Mutations in a minibinder against a Bacillus sigma factor-like protein

The target was a sigma factor-like helix-turn-helix DNA-binding protein from Bacillus: MKLLLADYQKFVSRKRCGDYDAATILIDIHKAIELANLTDRQRQAIELVYFGELTQAEAGVRMGVGQDTISRHIDAAADKLTDIYYYWASHGEGYAIRGTY

The starting design was a 78-residue minibinder: SSLSAAAKRVIVRIMFLIYARALSFLESGGELDFDALEEIVERLAKGLSPPDQSRVRFVARFAFRRLRRFLERARARR

Predicted starting complex, target first:
């Protein structure tokens, strides 16, 4: 699988060029990452493992840390992201949320 | 949270699956196969407890509704 996060800038450019409604409705994960306040390490670990399709051991090599450190980053990031997505699912909401995640 | 760590990782996997499919559609177009997506969700959830499977399906159903709405709007704009 191709690394899809590398296409993020292309997607943002399309928003600026008038595809705004379609882009904002669908791209939940970028909004969730924004709201989750992930640390730089947590965001990097998620990107390497889920977008880059690296094992946690391989991500550890890339980031200069042990696999168990990557596992902790992934678990912390997953906790934050699922809280947001589960809240959205429970309340029928997406990006346009007044007073919610 | 009542969700197990395993269930949380499955939900994140589903979120990225949806994102990857949306980007693939924006890049090259075509039709999304929601039956195939549902099968993947069931496979990912299979090892979870029954309550966690239900919670995963609940989130996946929400995400699929949003993806379907995106495709409908994108087609209408062309």
């Amino acid at each position: 699988m191709k690394l899809l996060l590398a296409d993020y800038q292309k997607f943002v450019s399309r928003k600026r060029c008038g595809d705004y409604d379609a882009a904002t409705i669908l791209i939940d994960i970028h909004k969730a990452i924004e709201l989750a306040n992930l640390t730089d390490r947590q965001r990097q670990a998620i990107e390497l493992v889920y977008f880059g399709e690296l094992t946690q051991a391989e991500a550890g090599v890339r980031m200069g840390v042990g696999q168990d450190t990557i596992s902790r980053h992934i678990d912390a990031a997953a906790d934050k992201l699922t809280d947001i997505y589960y809240y959205w699912a429970s309340h029928g909401e997406g990006y346009a949320i007044r007073g919610t995640y | 949270s009542s969700l197990s760590a395993a269930a949380k990782r499955v939900i994140v996997r589903i979120m990225f699956l949806i994102y990857a499919r949306a980007l693939s559609f924006l890049e090259s177009g075509g039709e999304l196969d929601f039956d195939a997506l549902e099968e993947i969700v069931e496979r990912l959830a299979k090892g979870l407890s029954p309550p966690d499977q239900s919670r995963v399906r609940f989130v996946a159903r929400f995400a699929f509704r949003r993806l379907r709405r995106f495709l409908e709007r994108a087609r209408a704009r062309r």

The site was mostly helical. Binder helix 1 covered a hydrophobic patch around the target's Ile29, Tyr50 and Phe51 and reached its acidic Asp75 and Asp79. Binder helix 3 ran from the target's Tyr86 and Trp88 toward its Asp28 and Asp21. All structures were predicted, and the binding outcomes were computed from their interfaces, not measured. Each mutant was made from, and compared with, the best design so far, called the parent sequence.

Mutating valine 12 to threonine, methionine 15 to phenylalanine, tyrosine 19 to phenylalanine and glutamate 27 to arginine gave a much poorer predicted binder. Positions 12 and 15 both lost contact with target Leu81, and position 19 lost its hydrogen bond to target His30. These losses may have outweighed the arginine's new salt bridge to target Asp7.

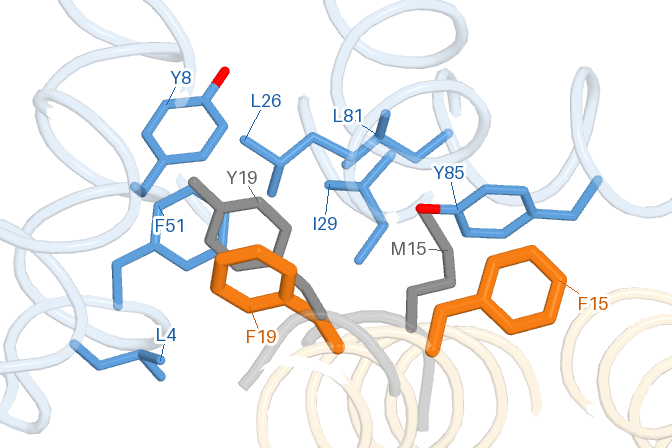
Tyrosine 19 and methionine 15 to phenylalanine near target Ile29, Phe51 and Tyr85, with old side chains gray, new ones orange and target residues blue. In every panel, a dashed line is a polar contact in that particular model; some don't hold up in repeat predictions, and the text doesn't count them.

With arginine 55 to lysine, phenylalanine 58 to leucine and arginine 77 to alanine, the prediction was about level, and the parent sequence stayed. The lysine and leucine still rested on target Tyr86, while the lost contacts with target Ser90 and Gly18 appeared dispensable.

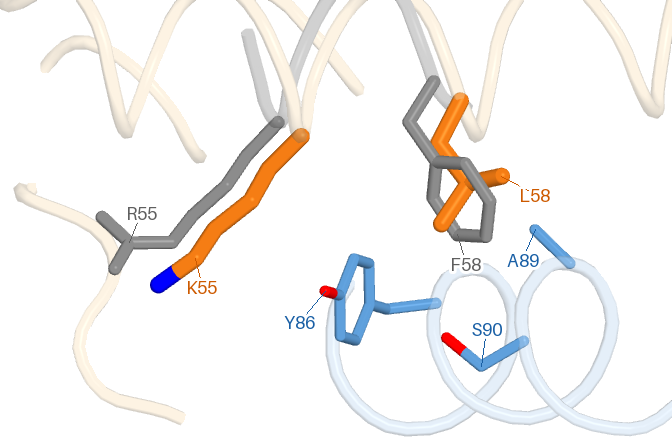
Phenylalanine 58 to leucine and arginine 55 to lysine, beside target Tyr86, Ala89 and Ser90.

Arginine 13 to aspartate, alanine 20 to arginine and phenylalanine 62 to tyrosine came out ahead and were carried forward. Binder Asp13 hydrogen-bonded to target Tyr50, while Arg20, reaching where alanine had not, bonded to that residue's backbone and paired with target Glu53. Binder Tyr62 kept the ring's packing on target Trp88 and Ala89 and added hydrogen bonds to the target backbone at Glu93 and Gly94. Any of these polar contacts could have helped.

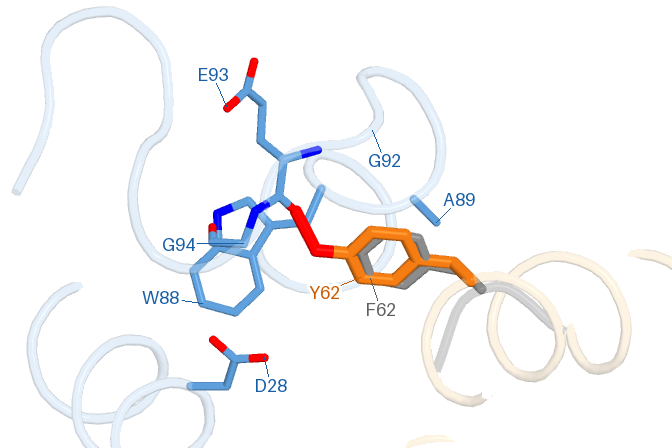
Phenylalanine 62 to tyrosine, with target Trp88, Ala89, Glu93 and Gly94.

A mutant combining alanine 22 to asparagine, phenylalanine 58 to valine, phenylalanine 70 to methionine and arginine 73 to proline fell far behind and could not be placed reliably on the target. In the parent sequence, the replaced rings had covered target Tyr86 and Ile25. Proline, which lacks a backbone amide hydrogen, may also have disrupted helix 3.

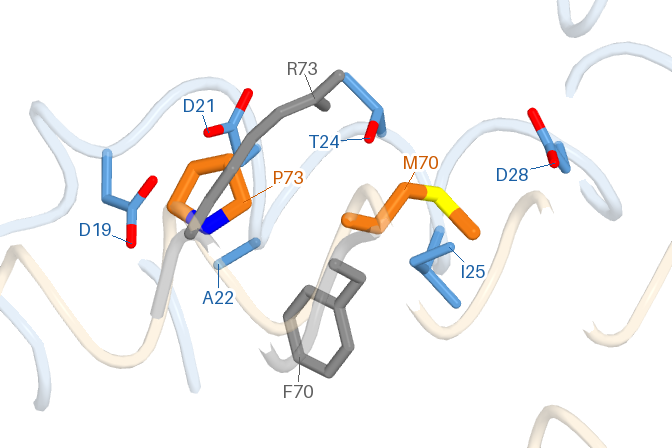
Phenylalanine 70 to methionine and arginine 73 to proline, overlaid on the parent pose near target Asp21, Ala22 and Ile25.

Isoleucine 11 to methionine, glutamate 27 to arginine and tyrosine 62 to methionine made a much poorer predicted binder, with no dependable binding geometry. Methionine could not reproduce the tyrosine's flat ring or its hydrogen bonds to the target backbone, one plausible cause.

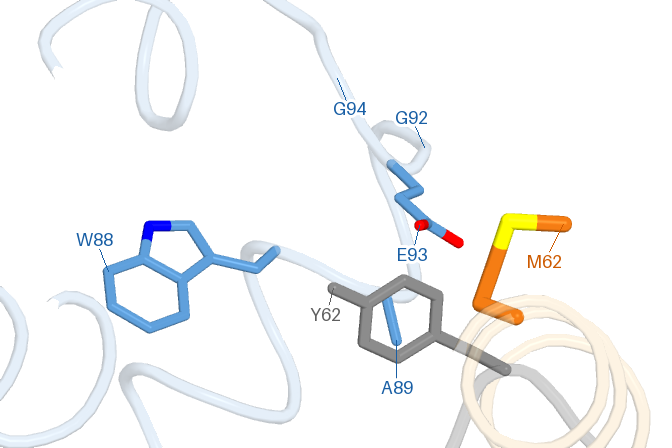
Tyrosine 62 to methionine, near target Trp88, Glu93 and Gly94.

Changing arginine 55 to tryptophan, phenylalanine 58 to glutamine, tyrosine 62 to tryptophan and arginine 66 to phenylalanine put the design far behind. Its placement was uncertain, but phenylalanine could not have kept the salt bridge to target Asp28, and the bulky tryptophans may have fitted badly.

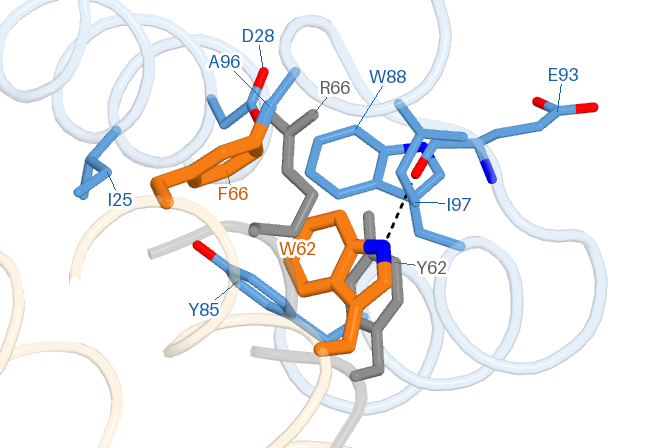
Tyrosine 62 to tryptophan and arginine 66 to phenylalanine, among target Ile25, Asp28, Tyr85 and Trp88.

The mutant with leucine 17 to arginine, phenylalanine 58 to proline and arginine 73 to alanine was a far poorer predicted binder. Position 58 no longer touched target Tyr86, Ala89 or Ser90, position 73 lost its salt bridge to target Asp21, and the new arginine found no steady partner. Proline probably strained the helix as well as removing packing.

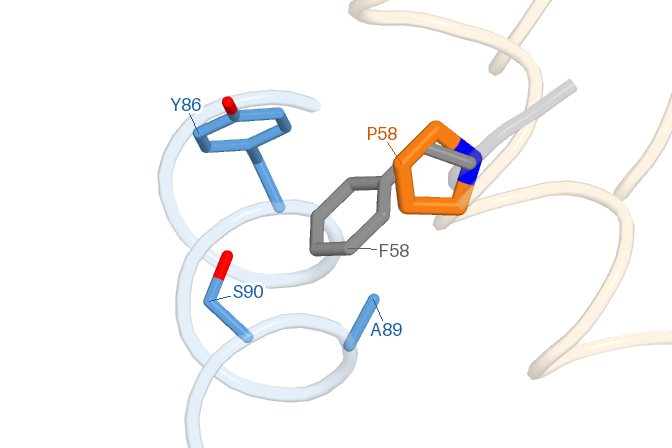
Phenylalanine 58 to proline, opposite target Tyr86, Ala89 and Ser90.

Isoleucine 11 to tyrosine, valine 59 to serine and arginine 65 to serine came out far behind, without a trustworthy model of the complex. The isoleucine had sat against target Thr82 and the valine against target Tyr86. A large ring and a small polar group may have been poor substitutes for these compact hydrophobic side chains.

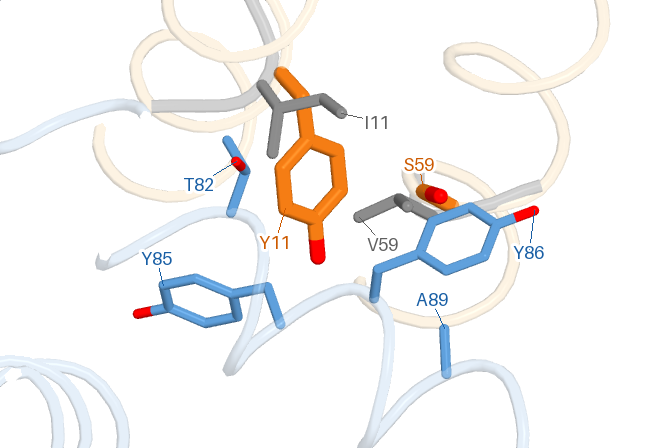
Isoleucine 11 to tyrosine and valine 59 to serine, overlaid on the parent pose near target Thr82, Tyr85 and Tyr86.

Alanine 5 to arginine, phenylalanine 25 to tyrosine, leucine 26 to tyrosine and arginine 73 to leucine produced a better predicted binder, which became the parent sequence. Binder Arg5 gained a salt bridge to target Asp75, and binder Tyr26 lay against target Arg14 and Leu26 while hydrogen-bonding to target Asp19. Position 25 stayed off the interface, and position 73 still touched target Asp21 without the charge pairing. The new helix 1 contacts seemed the likeliest contributors.

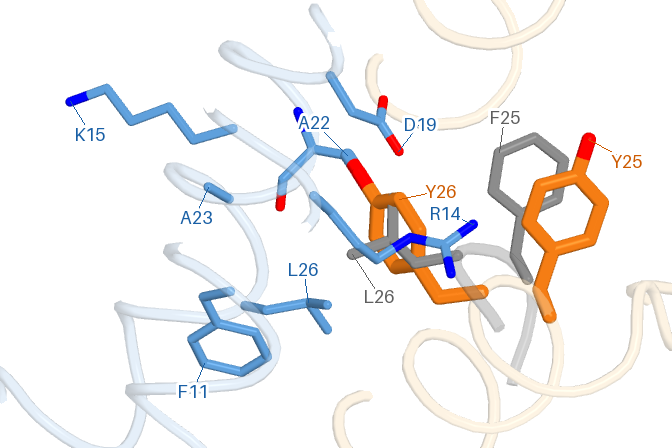
Leucine 26 and phenylalanine 25 to tyrosine, with target Phe11, Arg14, Asp19 and Leu26.

Together, phenylalanine 16 to glutamine, arginine 65 to tryptophan, arginine 66 to serine and phenylalanine 70 to tryptophan fell far behind, leaving the binder's position unresolved. Glutamine probably suited the hydrophobic patch at target Ile29, Tyr50 and Phe51 poorly, and serine could not form the salt bridge to target Asp28.

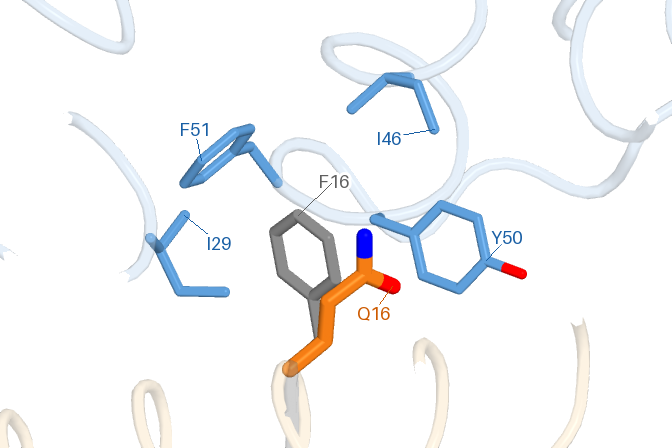
Phenylalanine 16 to glutamine, overlaid on the parent pose among target Ile29, Ile46, Tyr50 and Phe51.

Leucine 3 to methionine, methionine 15 to isoleucine and leucine 23 to lysine came out ahead in the prediction and were kept. Where leucine had only grazed the target, binder Lys23 lay along target Phe11 and paired with target Asp7, a good match for a hydrocarbon stem with a charged tip. Binder Ile15 added contact with target Ile29, and position 3 stayed on target Tyr86. Their contributions could not be separated.

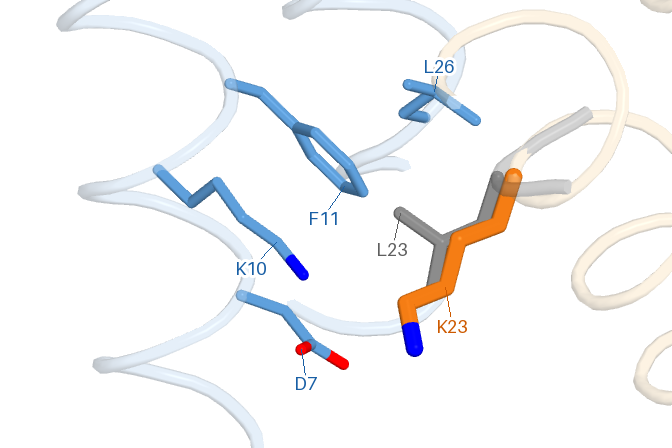
Leucine 23 to lysine, beside target Asp7, Lys10 and Phe11.

Mutating arginine 9 to isoleucine, arginine 20 to alanine and lysine 23 to histidine yielded a poorer predicted binder that sat differently on the target. Hydrogen bonds to target Ser71 and the Tyr50 backbone disappeared, as did position 9's salt bridge to target Asp75. Histidine offered target Asp7 a hydrogen bond in place of a salt bridge. The basic residues had probably helped to position helix 1.

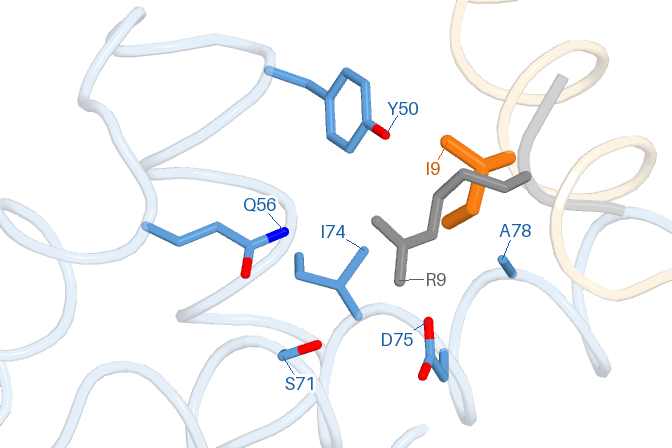
Arginine 9 to isoleucine, near target Ser71, Ile74 and Asp75.

Arginine 9 to phenylalanine, valine 12 to methionine and leucine 73 to asparagine came out behind. The ring touched target Ile74, Asp75 and Ala78 but made none of arginine's polar bonds. Methionine extended to target Thr82, while asparagine scarcely reached target Asp21. Extra packing apparently did not make up for the losses.

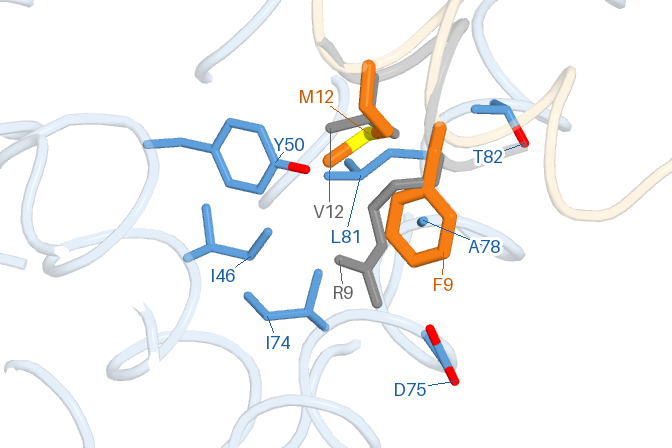
Arginine 9 to phenylalanine and valine 12 to methionine, with target Tyr50, Asp75, Ala78 and Leu81.

With phenylalanine 16 to glutamate, glutamate 27 to lysine and valine 59 to leucine, the design was a much poorer predicted binder and had no well-defined placement. Burying a carboxylate in the target's hydrophobic patch would likely be costly, and the lysine reversed a charge that had paired with target Lys10.

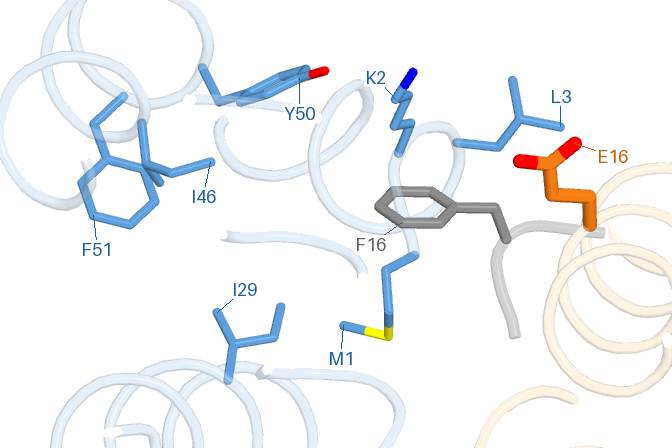
Phenylalanine 16 to glutamate, with target Ile29, Ile46, Tyr50 and Phe51.

Phenylalanine 70 to leucine, alanine 74 to valine and arginine 77 to alanine left the prediction about unchanged and were not kept. Leucine covered target Ala22, Ile25 and Leu26 as the ring had, and position 74 remained marginal. Removing binder Arg77 again seemed harmless, although it had paired with target Asp19.

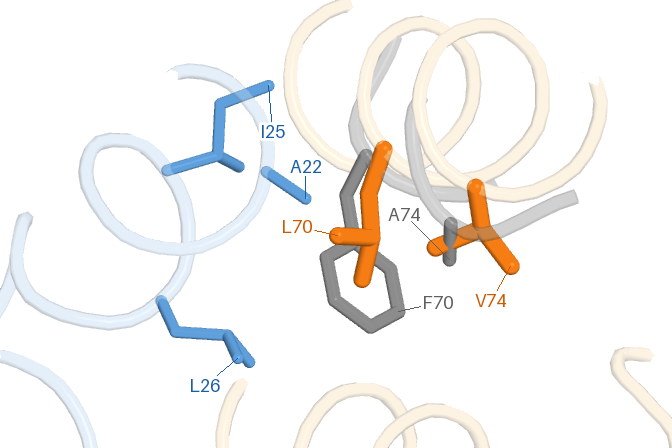
Phenylalanine 70 to leucine and alanine 74 to valine, beside target Ala22, Ile25 and Leu26.

The combination of arginine 66 to tyrosine, arginine 69 to asparagine and alanine 74 to isoleucine came out far behind. The tyrosine touched target Thr24 and Ile25 but gave up the salt bridge to target Asp28 and contact with target Gly94 and Tyr101. The asparagine no longer reached target Ile25, and the isoleucine made no steady contact. The lost charge pair was a plausible cause.

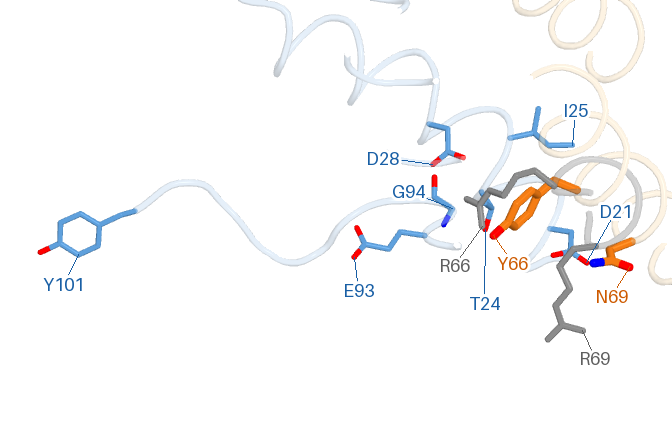
Arginine 66 to tyrosine and arginine 69 to asparagine, near target Ile25, Asp28 and Tyr101.

Lysine 8 to phenylalanine, arginine 55 to leucine and leucine 73 to proline gave a far poorer predicted binder. Phenylalanine kept lysine's neighbours but not its salt bridge to target Asp79, while position 55 stayed on target Tyr86. Proline lost contact with target Asp21 and may have distorted helix 3.

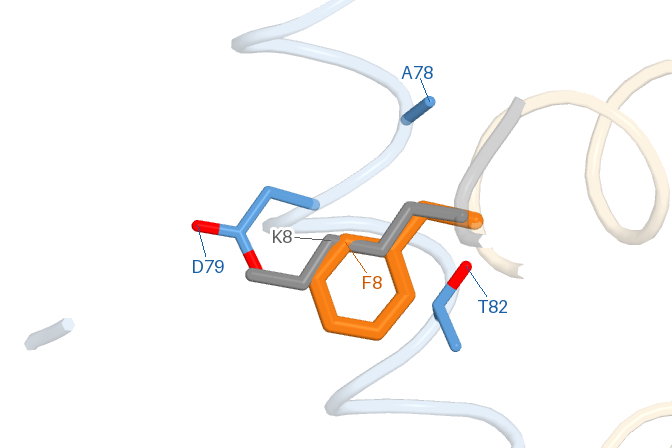
Lysine 8 to phenylalanine, against target Ala78, Asp79 and Thr82.

The best design, a far better predicted binder than the start, carried Met3, Arg5, Asp13, Ile15, Arg20, Lys23, Tyr25, Tyr26, Tyr62 and Leu73: SSMSRAAKRVIVDIIFLIYRRAKSYYESGGELDFDALEEIVERLAKGLSPPDQSRVRFVARYAFRRLRRFLELARARR

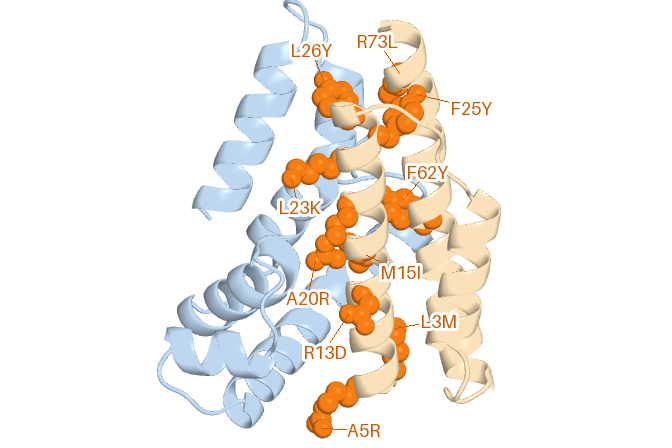
The final complex, with the target pale blue, the binder pale orange and side chains that differ from the start as orange spheres.

Because mutations always came in groups, the preferences at single positions were inferred. On binder helix 1, the predictions favored a hydrophobic centre, with Phe16 against target Ile29, Ile46, Tyr50 and Phe51, and aliphatic residues at 11, 12 and 15. Around it they favored basic side chains facing target carboxylates: Arg5 and Arg9 for Asp75, Lys8 for Asp79, and Lys23 for Asp7. Binder Asp13 and Arg20 supplied hydrogen bonds to target Tyr50.

On helix 3, the predictions favored tyrosine at 62, packing on target Trp88 and bonding to the nearby loop, and arginine at 66 opposite target Asp28. Hydrophobic residues suited 58, 59 and 70, with leucine tolerated at 58 and 70, while the arginines at 73 and 77 appeared expendable. The predictions disfavored mutants with proline in helix 3, a polar or charged residue at 16, a positive charge at 27, or an uncharged residue at 8, 9 or 66.